# Recognizing the strands and loops of a DUF503 protein

A phenylalanine is the only aromatic residue in this site on a DUF503 domain-containing protein from Chloroflexota. It lies among strands bearing aliphatic and acidic side chains, with loops alongside.

Target: MIVSVCKLFLILPSRSLKDKRRIVRSLTEKAASRFRISVSEVDSNDVPAAAVIGMSSVSSESRHANSIIDRAIEFIQAERPDIEMMDVERETLTGF

Starting design, an 84-residue minibinder: METRTVRLTLLGAPEAYDEDKGEEYYVAAAKVEELDEDGNVVRTYTNIDAVRRLPDGTLQYIEKSSPFYGVVFSPDEPTVATIR

Modelled complex:
């Protein structure tokens, strides 16, 4: 069993925690639905303009699991070009 | 209270964020390298959080719930600091 995981480190155009929650919820729900993957905010500070989003994909093959995560990242960037992606941390888990 | 030694490297320029009441702060992404007693990197990760700019040009983390709260680092070169 292969699991591809990532963390996205985002700067958002939001000016309040309410605005951040709305943006993050919209992105996470759309990506999870489009790619049938787990997507959630995973390190929420009380900073309205910052978010850390975690994603995971499960497959029998590393290339497939990683490809889904690649497409989800591209989707997020296309959906909200006003968001800056400052860093992406990735790992492929194989020991299951 | 447990503490950890880290080396902080700023990733990109801090983004200005203007809150209510005219206070100015920034959002900064930094690479964090956790160091052991010998100075070897044992873990690398990214921290993205609110900072303020100090008069000397350094950056200080301002989010009270963060293990980085109050830590000062340089925008120009890696900074070794202690976090909780």
């Amino acid at each position: 069993m292969i699991v591809s995981v990532c963390k996205l480190f985002l700067i958002l155009p939001s000016r309040s925690l309410k605005d951040k929650r709305r943006i993050v919820r919209s992105l996470t729900e759309k990506a999870a639905s489009r790619f049938r993957i787990s997507v959630s905010e995973v390190d929420s500070n009380d900073v309205p303009a910052a978010a850390v989003i975690g994603m995971s994909s499960v497959s029998s093959e590393s290339r497939h699991a990683n490809s889904i995560i690649d497409r989800a990242i591209e989707f997020i960037q296309a959906e909200r070009p006003d968001i800056e992606m400052m860093d992406v941390e990735r790992e492929t888990l194989t020991g299951f | 209270m447990e503490t950890r030694t880290v080396r902080l490297t700023l990733l990109g320029a801090p983004e200005a964020y203007d809150e209510d009441k005219g206070e100015e702060y920034y959002v900064a992404a930094a690479k964090v390298e956790e160091l052991d007693e010998d100075g070897n990197v044992v873990r690398t990760y990214t921290n993205i959080d609110a900072v303020r700019r100090l008069p000397d040009g350094t950056l200080q983390y301002i989010e009270k719930s963060s293990p980085f709260y109050g830590v000062v680092f340089s925008p120009d070169e890696p900074t070794v600091a202690t976090i909780r």

All structures and binding changes here come from computational prediction, not from the laboratory. Each step mutates the best design so far and is compared with it.

## The binder's first strand

Step 1, L11G, gives a predicted loss. Glycine removes a hydrophobic side chain from the binder's first strand, but neither this variant nor the starting design docks reliably, so contacts cannot explain the result.

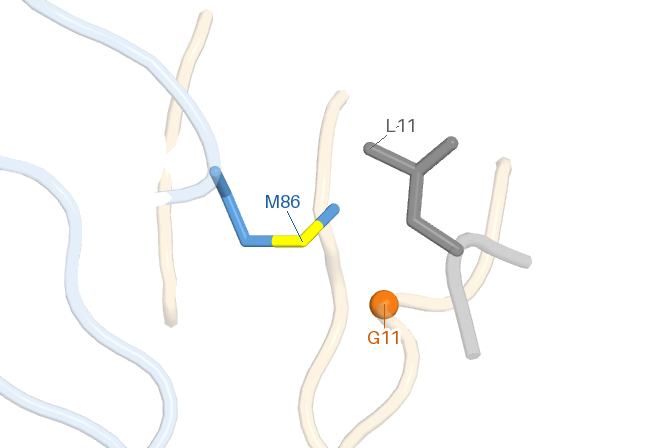
L11G near target Met86, with the old binder overlaid on the new pose, the old side chain in gray, the new residue in orange and the target in blue. Throughout, dashed lines are the polar contacts of just the one model drawn; the description keeps to bonds found in a majority of the models.

Step 2 makes the same position long and positive with L11R, and the design ranks lower. Its placement on the target remains uncertain.

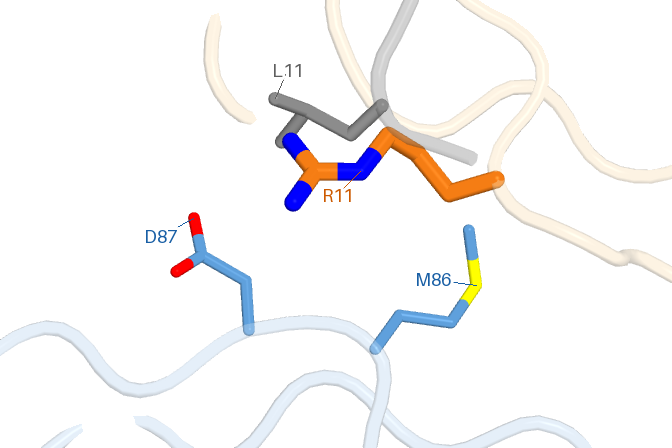
L11R with target Met86 and Asp87.

In step 3, Y17L brings a predicted loss. Leucine replaces an aromatic ring farther along the strand, again with no dependable pose to interpret.

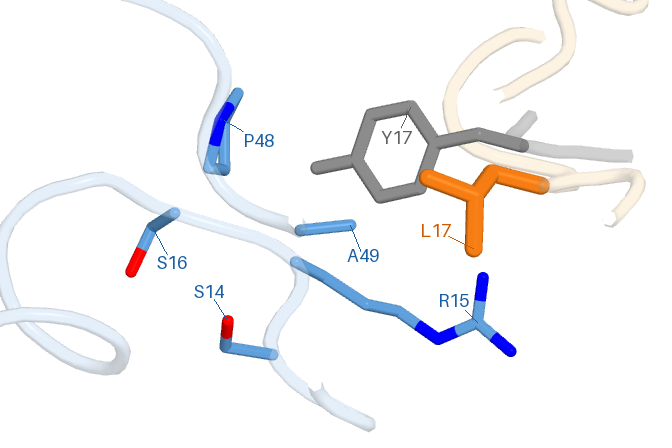
Y17L with target Ser14, Arg15, Ser16, Pro48 and Ala49.

## The neighboring strands and a loop

Step 4 combines L11A with E63G and ranks lower. Shortening the leucine and removing a loop's acidic side chain leaves the docking unresolved.

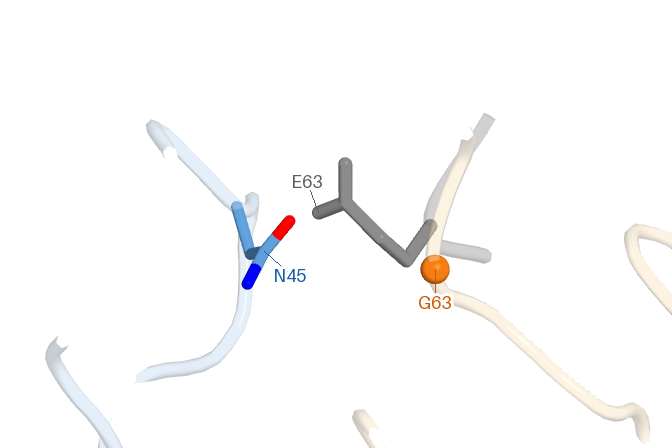
E63G with target Asn45, the old binder overlaid on the new pose.

Step 5, T46H with I48R, yields a predicted loss. Two β-branched residues, a type that suits strands, give way to larger polar ones on the third strand. No trustworthy pose emerges, and the starting design remains the best so far.

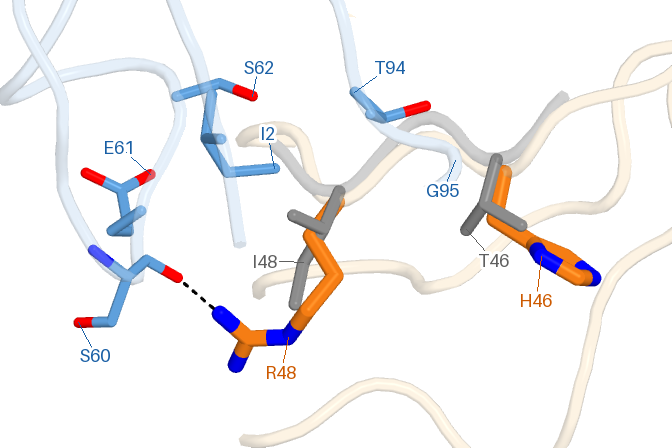
T46H and I48R with target Ile2, Ser60, Glu61, Ser62, Thr94 and Gly95, the old binder overlaid on the new pose.

Step 6 pairs Y25L with Y45H, on the second and third strands, and ranks higher. A credible pose appears, although binder Leu25 has no consistent partner and His45 only grazes target Glu89. These contacts do not account for the improvement. Both mutations are carried forward.

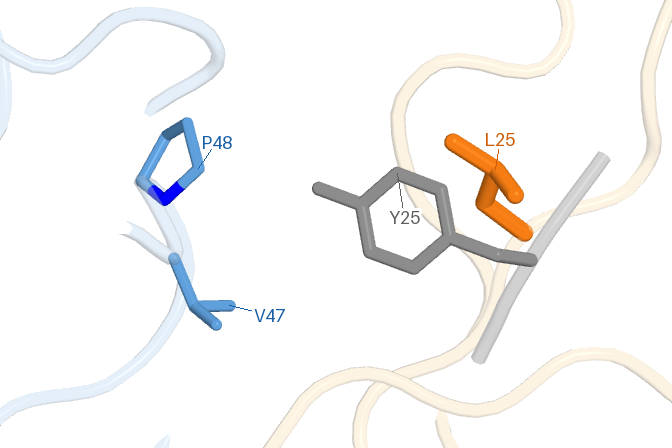
Y25L with target Val47 and Pro48.

## Around target Glu84 and Arg15

Step 7, P14R on the first strand, produces a large predicted gain. The proline had no lasting target contact, whereas the arginine rests against target Ile11 and forms a salt bridge with Glu84. That chemistry fits, since arginine offers a greasy stem and a positive tip.

The surroundings shift too. Binder Glu15 leaves target Ile11 and the like-charged Glu84, and Asp18 replaces Tyr17 against target Pro48. Binder Glu19 gains a backbone-to-backbone hydrogen bond with target Arg15, and Asp20 meets target Ser16. The benefit probably reflects both the new charge pair and this rearrangement. Arg14 is kept.

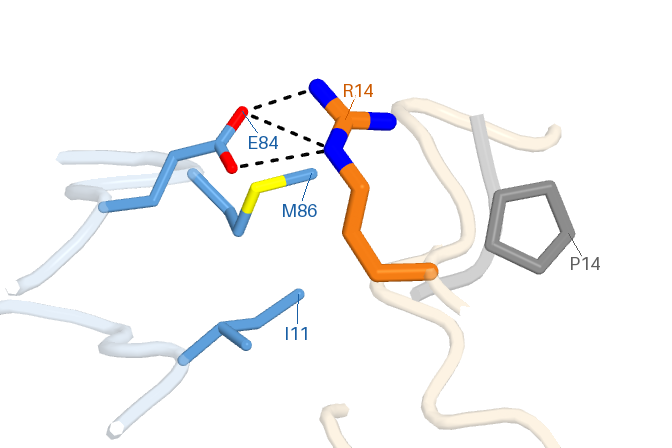
P14R with target Ile11, Glu84 and Met86.

With R14K and D18L, step 8 ranks far lower. Binder Lys14 still lies against target Ile11 but makes no salt bridge, while Leu18 only brushes target Val47 and Pro48, where the aspartate packed on the proline. Binder Glu19 also loses a salt bridge to target Arg15, and Asp20 loses its contacts with Ser16 and the Leu17 backbone. Positive charge alone seems insufficient to hold Glu84, though either mutation could cause the decline.

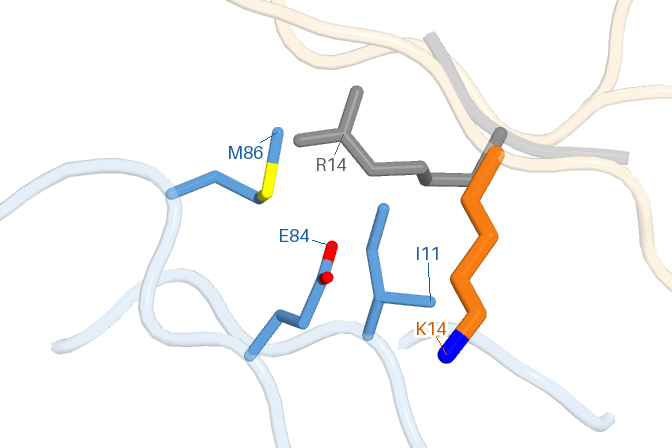
R14K with target Ile11, Glu84 and Met86.

## Facing target Asp46 and Val47

Step 9, E63N, leaves the ranking essentially unchanged. The binder's loop glutamate lay against target Val47, close to the like charge of Asp46. Neutral asparagine hydrogen-bonds to Asp46 but gives up the valine, and binder Val27 gains contact with target Ala50. These changes may offset one another. Glu63 stays.

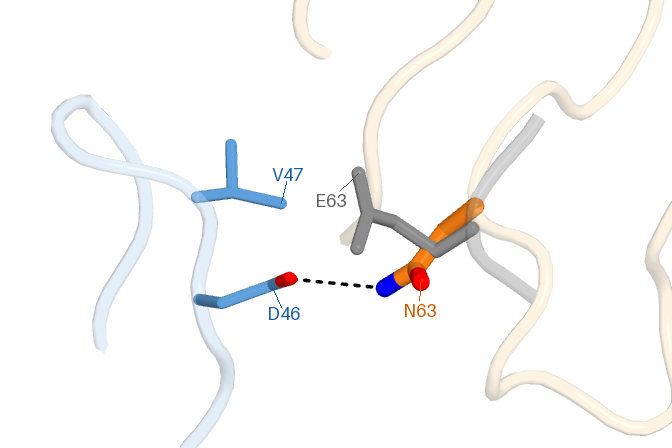
E63N with target Asp46 and Val47.

Step 10 introduces D49Y and E63D, for a predicted loss. Binder Asp49, on the third strand, had skimmed target Val47, but neither Tyr49 nor the shorter Asp63 keeps a steady target contact. Binder Ile48 also parts from target Leu10, and binder Ala50 from Val47. Thinner hydrophobic packing is a plausible cause.

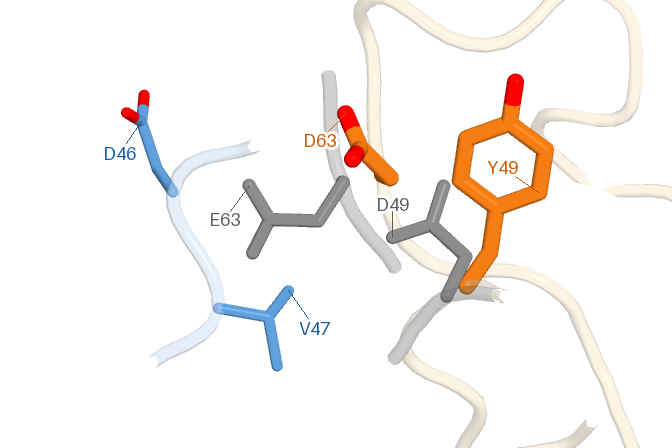
D49Y and E63D with target Asp46 and Val47.

## Along target Phe9, Met86, Asp87 and Glu89

In step 11, K21L with H45Y ranks lower. Binder loop position 21 makes no stable target contact as either residue, and Tyr45 grazes target Glu89 just as histidine did. The contacts offer no explanation.

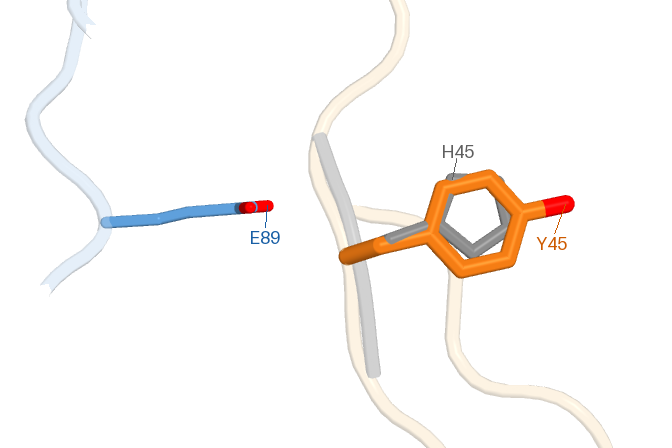
H45Y with target Glu89.

Step 12 couples H45Y with L11I and gives a predicted gain. Binder Ile11 packs against target Asp87 as leucine did, position 45 stays marginal, and binder Ile48 loses contact with target Leu10. Isoleucine's preference for strands may help, but neither mutation is tested alone. Both enter the best design so far, restoring the original Tyr45.

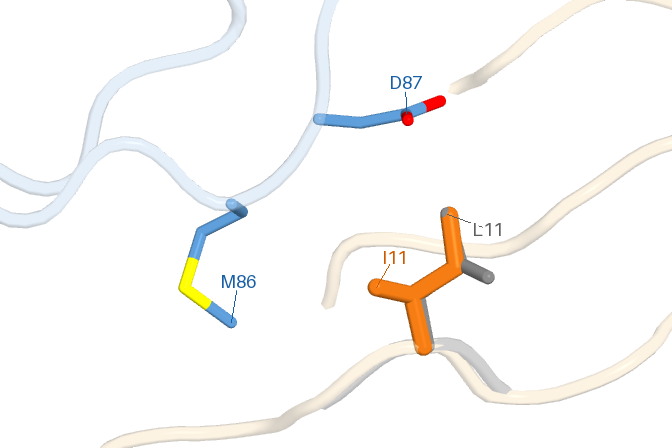
L11I with target Met86 and Asp87.

Step 13, I48S, causes a large predicted loss. This third-strand isoleucine packed against target Phe9, Ile11 and Ala50, whereas serine scarcely reaches Phe9 and Ala50 and misses Ile11. A new contact between binder Val27 and target Ala50 does not compensate. A small polar side chain apparently leaves this hydrophobic patch underfilled.

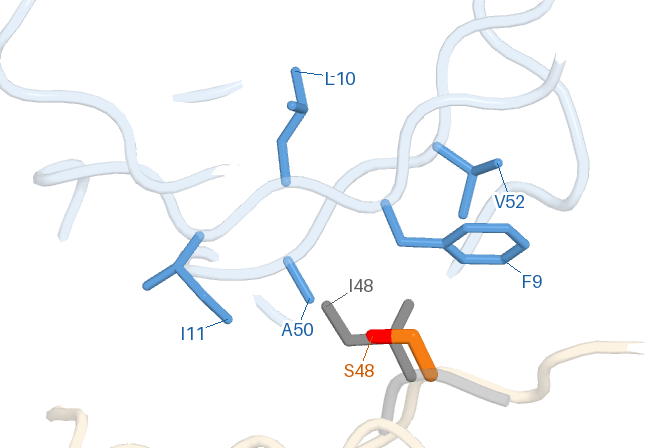
I48S with target Phe9, Leu10, Ile11, Ala50 and Val52.

Step 14 installs G12W and T46Y, and the design ranks far lower. On the first strand, Trp12 packs against target Ile11 and Met86, where glycine only brushed the methionine. Binder Thr46 had contacted target Phe9 and hydrogen-bonded to Asp87 and Glu89, with a backbone hydrogen bond to Glu89 as well. Tyrosine keeps Phe9 and a bond to Glu89 but loses Asp87 and the backbone bond.

Binder Ile11, Arg14 and Val27 also lose their packing on target Asp87, Met86 and Ile11, respectively. One or both bulky rings may be wedging the surfaces apart.

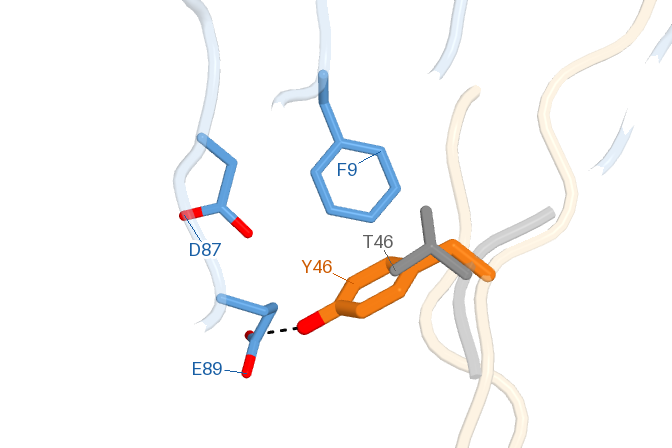
T46Y with target Phe9, Asp87 and Glu89, the old binder overlaid on the new pose.

## The first strand against the target's loops and Met86

Step 15, A16N with D18E, results in a large predicted loss. Alanine only skimmed target Ala49, while Asn16 packs against it and hydrogen-bonds to the backbone of target Leu12. Binder Glu18 retains target Pro48, Leu25 gains Val47, and Ile48 gains a backbone hydrogen bond to Asn45.

However, binder Arg14 leaves target Met86, and Asp20 releases Ser16 and the Leu17 backbone. Asp20 lost the same contacts in step 8, which hints that Asp18 helps position the following loop, although it never changes alone.

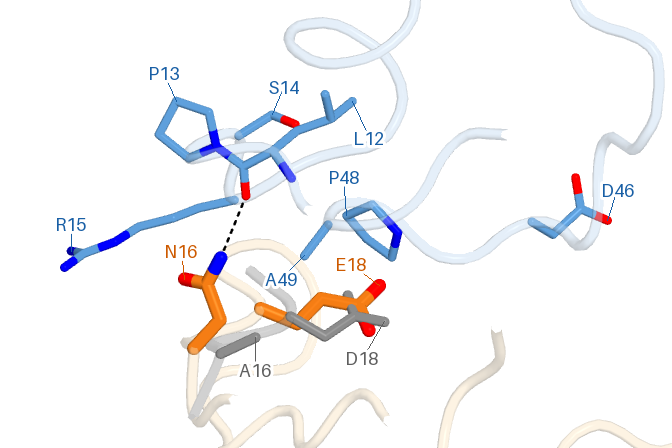
A16N and D18E with target Leu12, Pro13, Ser14, Arg15, Asp46, Pro48 and Ala49.

In step 16, I11H with G12Y ranks far lower. Histidine only glances off target Asp87, where isoleucine packed. Binder Tyr12 lies on target Met86 more fully than glycine did, but binder Ala29 loses that methionine. Binder Glu63 and Ser65 gain contacts with target Asp46, without rescuing the design. As in step 14, a ring at position 12 may displace better contacts, though the accompanying mutation clouds the inference.

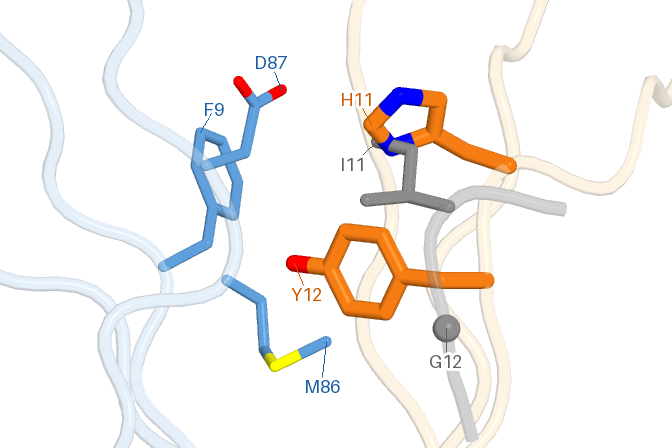
I11H and G12Y with target Phe9, Met86 and Asp87.

## The whole interface

The best design overall comes from step 12 and differs from the start by L11I, P14R and Y25L. It ranks far higher than the start, and its interface is predicted with confidence.

Final design: METRTVRLTLIGAREAYDEDKGEELYVAAAKVEELDEDGNVVRTYTNIDAVRRLPDGTLQYIEKSSPFYGVVFSPDEPTVATIR

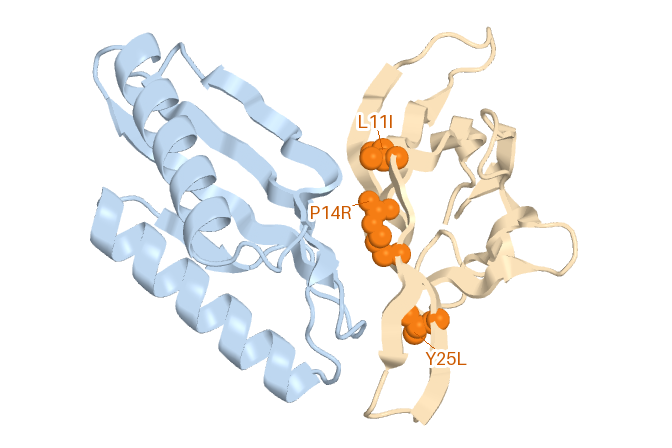
The final complex, with the target in pale blue, the binder in pale orange and the side chains that differ from the start as orange spheres.

## What this target wants from a binder

The predictions favor two anchors, each supported by a single mutation. Arginine at binder position 14 pairs with target Glu84 while lying across Ile11 and Met86. A substantial hydrophobic side chain at 48, here isoleucine, covers target Phe9, Ile11 and Ala50.

Evidence for the surrounding positions is less direct. The modelled interface has a compact hydrogen-bonding threonine at 46 facing target Asp87 and Glu89, and an aliphatic residue at 11 against Asp87. Binder Val27 and Ala29 add hydrophobic packing on target Ile11, Ala49 and Met86. Binder Tyr17, Asp18, Glu19 and Asp20 engage target Pro48 and the stretch from Arg15 to Leu17, partly through backbone hydrogen bonds.

The predictions argue against a small polar residue at 48. More tentatively, they disfavor lysine at 14, aromatic rings at 12 or 46, and replacing Asp18. Added contacts appear to be a poor trade when they cost this existing network.